# Replacements in a nanobody against a bacterial phosphotransferase family enzyme

Target enzyme: MSSHAAFEPLHGAEGQPTPVLRHGDTVLRPAAPWTPTVHALLDHLEQVGFTGSPRVVGDGYDDQGREVVTYVEGEFVHPHAWSDEGVHAAGRLLRRLHDATASFTPPDGAVWQRWPFHSDAPDAIISHRDAGPWHTVARGGMPVAYIDWTTAGPTDRLDEVAGAAWWNAQLHDDDIAERHGLPDAESRAGQLRLFLDGYGLSGEDRRGFVTRMIEYAVRDCAAVAIEERITPESGDTAPGPGHAVWALAWRARSAAWMLRHRPILERAVTG

Starting nanobody, numbered sequentially: DVQLVESGGGLVQPGGSLRLSCAASESIFSGKTMAWYRQGPGEQRELVAVIFSSGSTNYADSVKGRFTISRDNAKNMVYLLMSNLRPEDTAVYYCNRGGRDPWGQGTQVTVSS

Folding the sequences together gives this model.
């Protein structure tokens, strides 16, 4: 019967299968305790005219209780580098998100996904909290929207910018850079500058920003180790997409790489 | 510095116009993103306008509609046409390759009544 549209599994950034399905112009995701809060956020983003997110479809659920949001058409540039224009636009997209969330009031009893970078500080912002290029849909090499908002919630603004800058300028170790076909360290330092310029990061906030990125990468690495319960016994499994040992390694090596290249990163950020 | 030389700055009244020029060496300019930055006293350099290798442009909100960046690839030149100048546009203006070394000495623009 022609009324049955196909359900197609969606794969993660490393090609791994996920429980998330595409059905025509929609995405179906298992619901979670924070799904109603995420939907309230997405409805707010639509209401204030932020174009960089999926939209809630209908009441937000299908007949099996799965979340239903719009499918965002496009491609991922990751693992390749953004163009200079793309990385500048990625910074602008994050700024526009933060401007849009500034007027969001979570509903009473709101529940967010537990997140290592959660902040309860009075000046915390609401953000995506995982705004890397693997969650950024592009069209013609230009970022248009974030997807996978299950990670959304309160966070420190400068931590959010630090993580996104690290990821979008791909400040990773040399062998990762080779695997992804990334430009050299000087060029990626320039892309860091373009990202921050697109975001509009103030001169005051740029002081100490490279240190903040390095600290963020270390904290992110530690958070993965804790969440994945990495122990001395964990290293016996064969590597593959999404392997926790590699997740630790590339984060730790990114922190070390940023330390090694600190002078060029500092000059790019504050110069 | 022979690698980047900004010129065209000066004193101008509010509402006036200036055209800044930047001569860049081929190694800095060819096929690269070029931009104009400005720096007021005690401030970081802020992006004013960028022209990407694609020819696409972007502008800081504070100057959008008033400033135009352009490039002449044959001459390795970048330009900034500034119109309807305001006192808050007063700064040293630098052309640069996307925030990378080297930087020139810049050219002073002063908008004063």
């Amino acid at each position: 019967m022609s009324s049955h549209a196909a359900f197609e599994p969606l794969h993660g950034a490393e090609g791994q299968p996920t429980p998330v399905l595409r059905h025509g112009d929609t995405v179906l995701r298992p619901a979670a305790p924070w799904t109603p809060t995420v939907h309230a956020l997405l409805d707010h983003l639509e209401q204030v005219g932020f174009t960089g997110s999926p939209r809630v479809v209908g009441d937000g659920y299908d007949d099996q209780g799965r979340e239903v949001v719009t499918y965002v058409e496009g491609e991922f540039v990751h693992p390749h580098a953004w163009s200079d224009e793309g990385v500048h636009a990625a910074g602008r997209l994050l700024r526009r998100l933060h401007d849009a969330t500034a007027s969001f009031t979570p509903p009473d009893g709101a529940v967010w996904q537990r997140w290592p970078f959660h902040s309860d500080a009075p000046d915390a912002i609401i953000s995506h909290r995982d705004a890397g290029p693997w969650h950024t849909v592009a069209r013609g090499g230009m970022p248009v929207a974030y997807i996978d908002w299950t990670t959304a919630g309160p966070t420190d603004r400068l931590d959010e910018v630090a993580g996104a800058a690290w990821w979008n300028a791909q400040l990773h170790d040399d062998d990762i850079a080779e695997r992804h076909g990334l430009p050299d360290a000087e060029s990626r330092a320039g892309q860091l500058r373009l990202f921050l310029d697109g975001y509009g990061l103030s001169g005051e906030d740029r002081r100490g920003f490279v240190t903040r990125m390095i600290e963020y990468a270390v904290r992110d690495c530690a958070a993965v180790a804790i969440e994945e319960r990495i122990t001395p016994e964990s290293g016996d499994t064969a590597p593959g997409p999404g392997h926790a040992v590699w997740a630790l390694a590339w984060r730790a090596r990114s922190a070390a790489w940023m330390l090694r290249h600190r002078p060029i990163l500092e000059r790019a950020v504050t110069g | 510095d022979v690698q980047l030389v900004e010129s065209g700055g000066g004193l101008v009244q509010p509402g006036g116009s200036l055209r800044l020029s930047c001569a860049a060496s081929e190694s800095i300019f060819s096929g690269k993103t070029m931009a104009w930055y400005r720096q007021g006293p005690g401030e970081q350099r802020e992006l004013v306008a960028v022209i990407f290798s694609s020819g696409s442009t972007n502008y800081a909100d504070s100057v959008k509609g008033r400033f135009t960046i352009s490039r002449d690839n044959a001459k390795n030149m970048v330009y900034l046409l500034m119109s309807n100048l305001r006192p808050e546009d007063t700064a040293v203006y630098y052309c640069n390759r996307g925030g990378r070394d080297p930087w020139g000495q810049g050219t002073q623009v002063t908008v004063s009544s």

All structures and binding effects here come from computation, not measurement.

## Serine in place of Thr33

The binder's Thr33 rests against target Asp84 and hydrogen-bonds to it. Would you expect serine to help engagement?

Prediction: No, it should hinder engagement. No reliable pose emerges, but threonine's methyl group may supply useful packing.

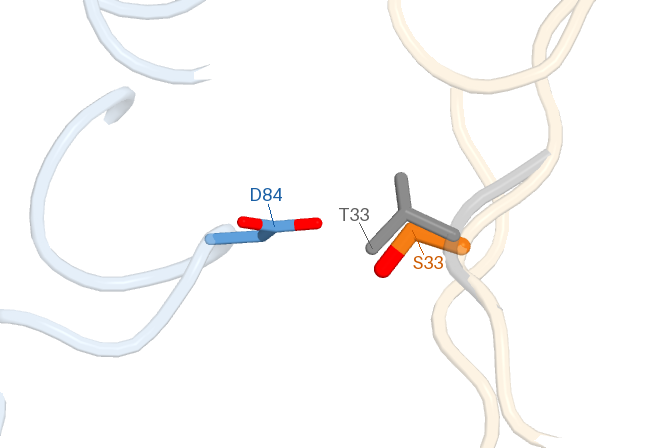
Serine in place of Thr33 beside target Asp84, with the old side chain gray, the new orange and target residues blue. Each close-up shows one of several predicted models, with close polar atoms joined by dashes; the text follows the consensus of the predictions, so the two can differ.

## Isoleucine in place of Asn58

Asn58 lies against target His88. With isoleucine there, how does binding compare with the parent's?

Prediction: It binds worse. Its placement is uncertain, though this spot may prefer a polar side chain.

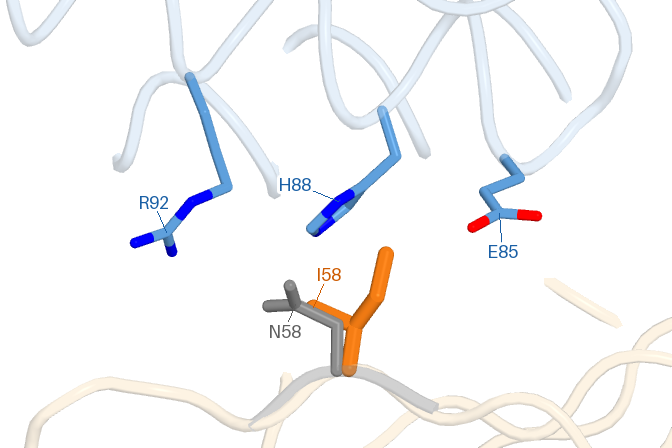
Isoleucine in place of Asn58, with target Glu85, His88 and Arg92.

## Lysines in place of Thr33 and Phe52, aspartate in place of Asn58

Thr33 touches target Asp84, Asn58 touches target His88, and Phe52 covers both plus target Glu85. Would these replacements destabilise the complex?

Prediction: Yes, it is likely destabilised, despite offering lysines to an acidic patch. With no dependable structure, no single replacement can be blamed.

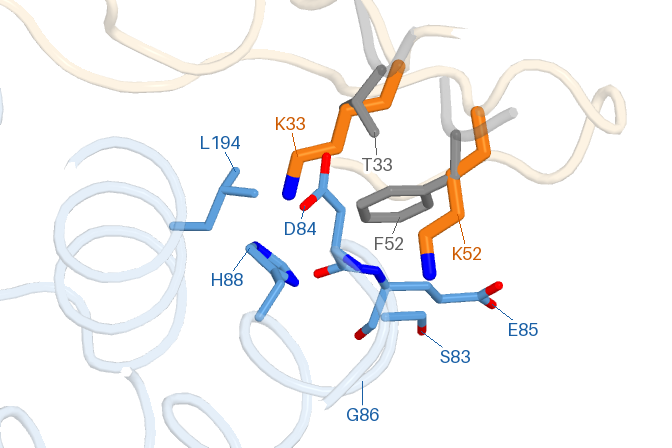
Lysines in place of Thr33 and Phe52, with target Asp84, Glu85 and His88.

## Tyrosine in place of Ser56, serine in place of Asn58, proline in place of Arg97

Ser56 hydrogen-bonds to target Glu85, Asn58 meets target His88, and Arg97 has no lasting target contact. What binding outcome is expected?

Prediction: Probably diminished binding. The pose is unresolved; lost polar contacts or a reshaped loop could be responsible.

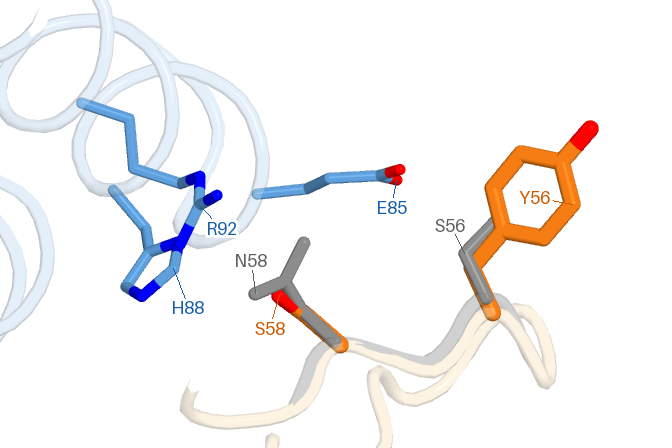
Tyrosine in place of Ser56 and serine in place of Asn58, with target Glu85, His88 and Arg92.

## Asparagine in place of Arg100

Arg100 hydrogen-bonds to the target backbone at Glu186 and Ser187 and leans on target Ser187 and Gly190. Should asparagine help engagement?

Prediction: Yes, it should help, and this candidate becomes the parent. Asn100 hydrogen-bonds to the backbone of target Gly190. A shorter polar side chain may fit this helix with less flexibility to lose.

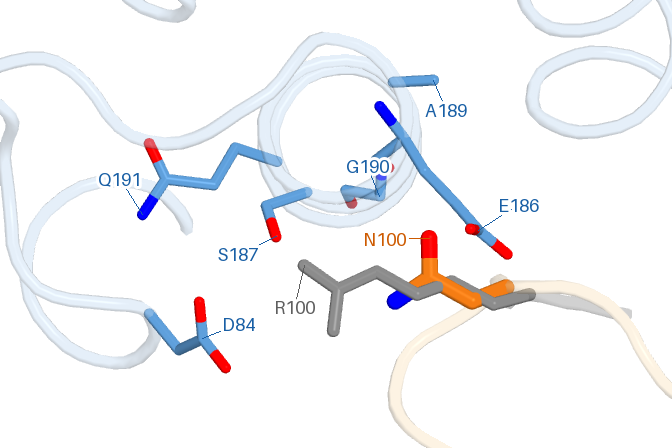
Asparagine in place of Arg100, with target Glu186, Ser187 and Gly190.

## Isoleucine in place of Ser56, phenylalanine in place of Asn58, leucine in place of Asp101

Ser56 hydrogen-bonds to target Glu85, and Asn58, against target His88, now bonds to target Arg92. Asp101 forms a salt bridge with target Arg267. How does this candidate compare?

Prediction: It binds far worse than the parent, with no settled pose. Hydrophobic side chains cannot make those polar bonds, a plausible collective cause.

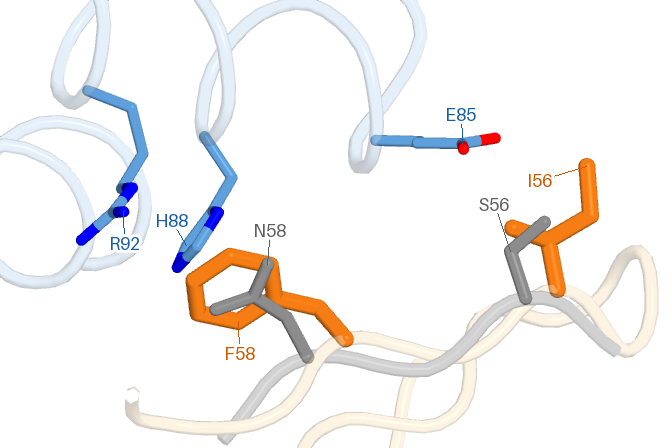
Isoleucine in place of Ser56 and phenylalanine in place of Asn58, with target Glu85, His88 and Arg92.

## Tyrosine in place of Val50, asparagine in place of Phe52, phenylalanine in place of Asn100

Val50 grazes target His88, Phe52 covers target Asp84, Glu85 and His88, and Asn100 bonds to target Gly190. Would you expect destabilisation?

Prediction: Yes, likely severe destabilisation. The geometry is uncertain, and any of the three could contribute.

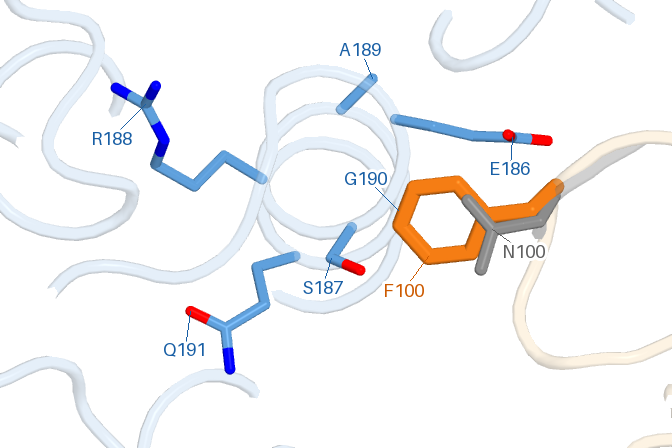
Phenylalanine in place of Asn100, with target Glu186, Ser187 and Gly190.

## Asparagine in place of Lys32

Lys32 makes no consistent contact with the target. What should asparagine do to binding?

Prediction: Probably diminish it. No clear pose emerges, and the contacts do not explain the loss.

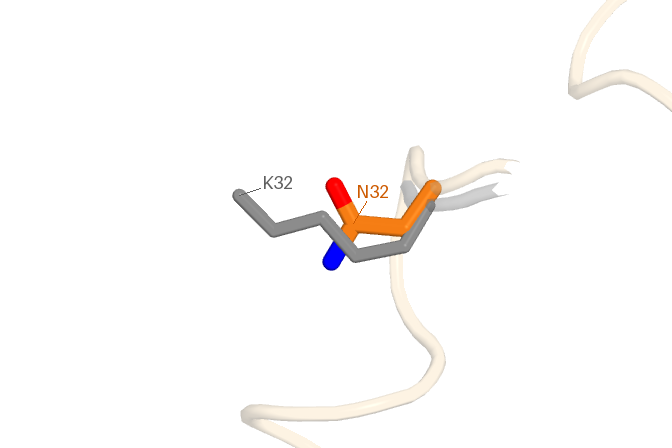
Asparagine in place of Lys32, with no target residue near enough to draw.

## Asparagine in place of Phe52

Phe52 lies across target Asp84, Glu85 and His88. Would asparagine alone help engagement?

Prediction: No, it should greatly hinder it. The binder cannot be placed reliably, perhaps because a small amide cannot replace the ring's broad surface.

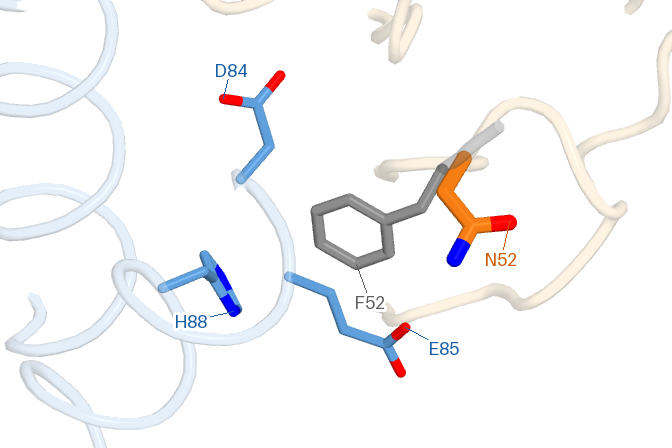
Asparagine in place of Phe52, with target Asp84, Glu85 and His88.

## Tyrosine in place of Gly99

Gly99 only brushes target Arg193 and Ala268. Following this replacement, how does binding compare?

Prediction: It is far worse than the parent's. The pose is doubtful, but the loop may need glycine's small size or backbone freedom.

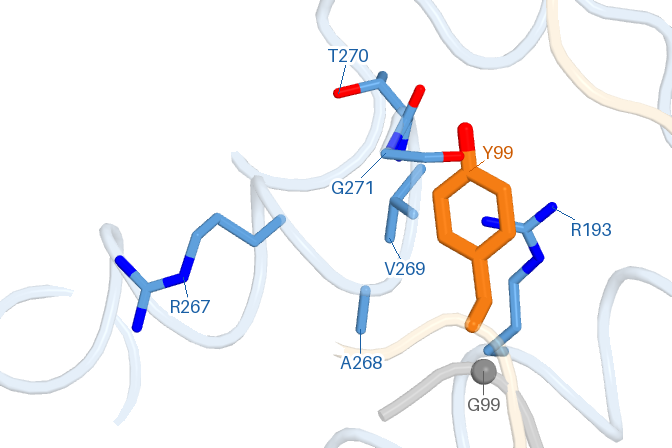
Tyrosine in place of Gly99, with target Arg193, Arg267 and Ala268.

## Glutamate in place of Val50

Val50 just reaches target His88. Would glutamate destabilise the complex?

Prediction: Yes, probably by a large margin. No trustworthy structure results; burying a charge at the interface is one possible cost.

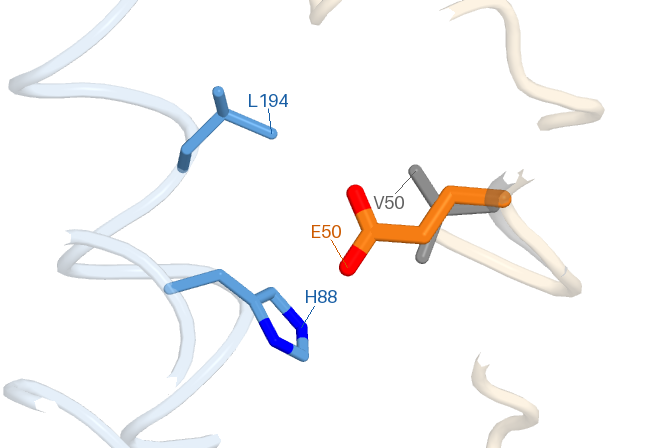
Glutamate in place of Val50, with target His88 and Leu194.

## Tyrosine in place of Phe52

Phe52 presses against target Asp84, Glu85 and His88. What is the expected outcome of giving its ring a hydroxyl?

Prediction: Probably much diminished binding, with no well-defined pose. This parent seems to accommodate the hydroxyl poorly, though the contacts do not show why.

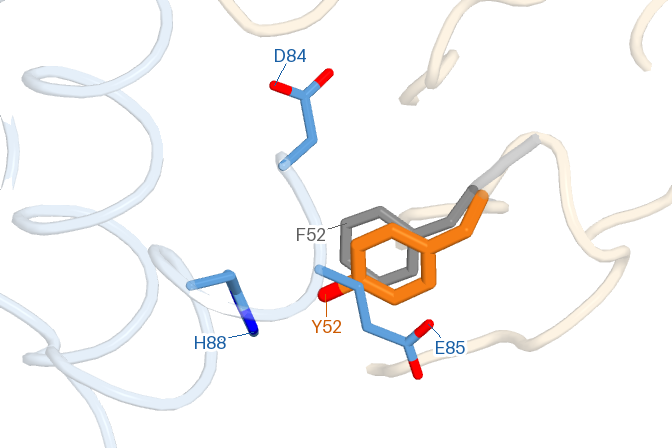
Tyrosine in place of Phe52, with target Asp84, Glu85 and His88.

## Proline in place of Gly98

Gly98 skims target Gly190, Arg193 and Leu194. Would you expect proline to help engagement?

Prediction: Yes, it should help greatly, and it is carried forward. Pro98 nestles against target Arg193 and Leu194, and its ring probably adds nonpolar packing while stiffening the CDR3 loop. Elsewhere, binder Asp61 gains a salt bridge with target Arg92, while binder Ser54 and Asn58 lose their hydrogen bonds to target Glu85 and Arg92, respectively.

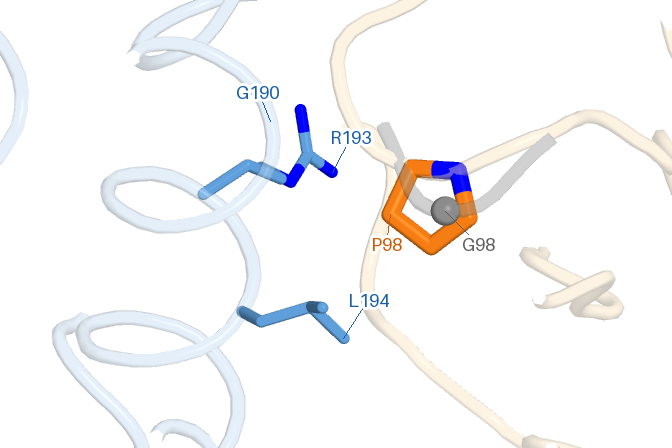
Proline in place of Gly98, with target Gly190, Arg193 and Leu194.

## Tyrosine in place of Phe52, aspartates in place of Asn58 and Tyr59

Phe52 covers target Asp84, Glu85 and His88, Asn58 meets that same histidine, and Tyr59 grazes target Arg92. How does this candidate compare?

Prediction: It binds better and becomes the parent. Tyr52 still packs against target Asp84 and Glu85, and both Tyr52 and Asp58 hydrogen-bond to target His88, which binder Leu47 now touches. Asp59 has no persistent target contact.

These gains may outweigh repulsion between Asp58 and target Glu85. Tyrosine's earlier predicted loss suggests that its fit depends on context, perhaps Pro98 or the aspartates.

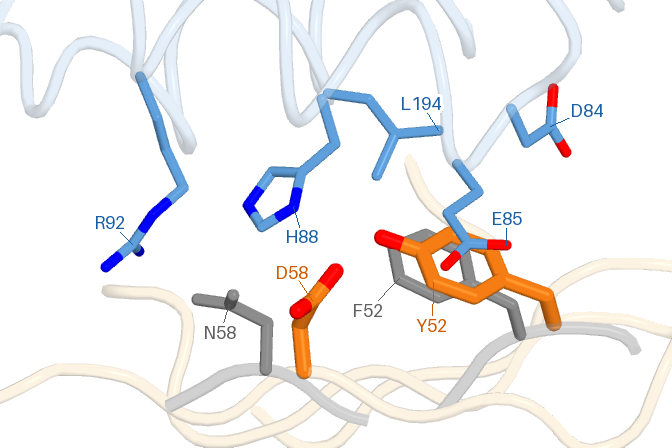
Tyrosine in place of Phe52 and aspartate in place of Asn58, with target Asp84, Glu85 and His88.

## Phenylalanine in place of Tyr52

Tyr52 rests on target Asp84 and Glu85 and hydrogen-bonds to target His88. Would restoring phenylalanine destabilise the complex?

Prediction: No, stability likely stays about the same, and the parent keeps Tyr52. Phenylalanine contacts all three target residues. Binder Val50 takes over from Leu47 against target His88, Asp59 gains a backbone hydrogen bond to target Arg92, and Asp58 no longer sits near target Glu85. The hydroxyl appears dispensable, pointing to one or both aspartates for the preceding gain.

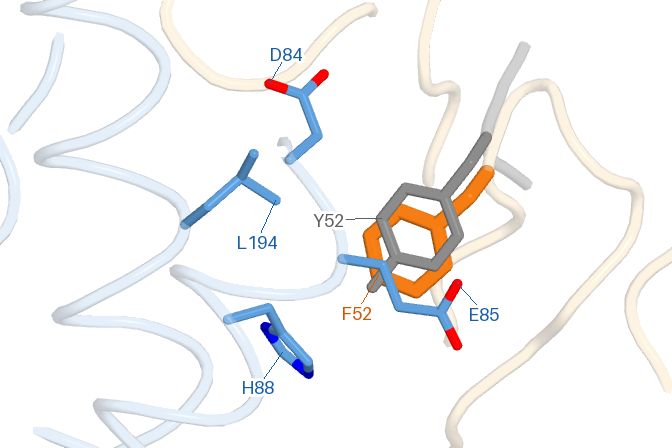
Phenylalanine in place of Tyr52, with target Asp84, Glu85 and His88.

## Phenylalanine in place of Gly99

Gly99 lightly contacts target Gly190, Arg193 and Ala268. What binding outcome is expected with phenylalanine?

Prediction: Probably greatly diminished binding. The ring reaches target Glu186, Ala189, Gly190, Ile264 and Ala268, but target His88 loses its packing with binder Leu47 and its hydrogen bond with binder Asp58. Bulk here may shift the binder, spoiling contacts elsewhere.

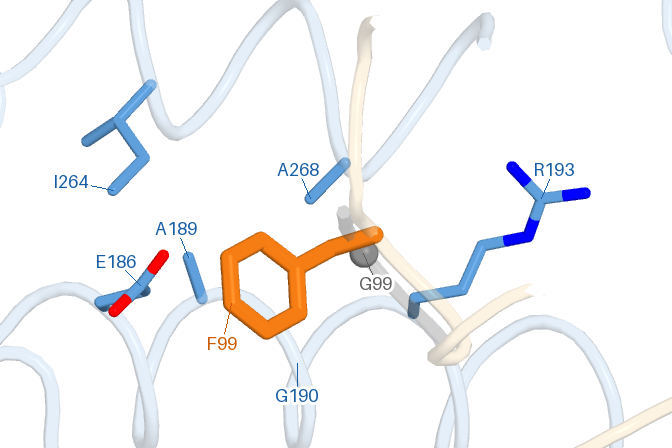
Phenylalanine in place of Gly99, with target Glu186, Gly190, Ile264 and Ala268.

## Which design is best overall?

The design carrying Tyr52, Asp58, Asp59, Pro98 and Asn100 is predicted to bind far better than the start, with a confidently modelled interface.

Its sequence: DVQLVESGGGLVQPGGSLRLSCAASESIFSGKTMAWYRQGPGEQRELVAVIYSSGSTDDADSVKGRFTISRDNAKNMVYLLMSNLRPEDTAVYYCNRPGNDPWGQGTQVTVSS

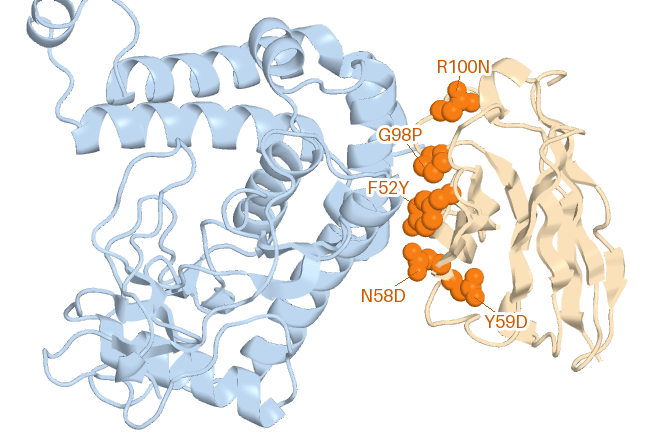
The final complex, with the target pale blue, the binder pale orange and the replaced side chains as orange spheres.

## What does this target want from a binder?

At target Asp84, Glu85 and His88, the predictions favor binder Thr33 and an aromatic ring at position 52: phenylalanine or, in the final context, tyrosine. They also favor aspartates at 58 and 59, introduced together, with Asp58 bonding to the histidine. Along target Gly190 to Leu194, they favor a compact binder loop of Pro98, Gly99 and a short, polar Asn100.

Unchanged binder residues complete the modelled interface. Tyr37 hydrogen-bonds to target Asp197, Gln44 to target Arg206 and the Arg45 backbone to target Arg193. Asp101 pairs with target Arg267, while Leu47 and Trp103 add packing.

The predictions disfavor bulky rings at binder position 99, asparagine at 52 or 32, glutamate at 50, serine at 33 and isoleucine at 58, as well as swapping several polar contacts for hydrophobic ones at once.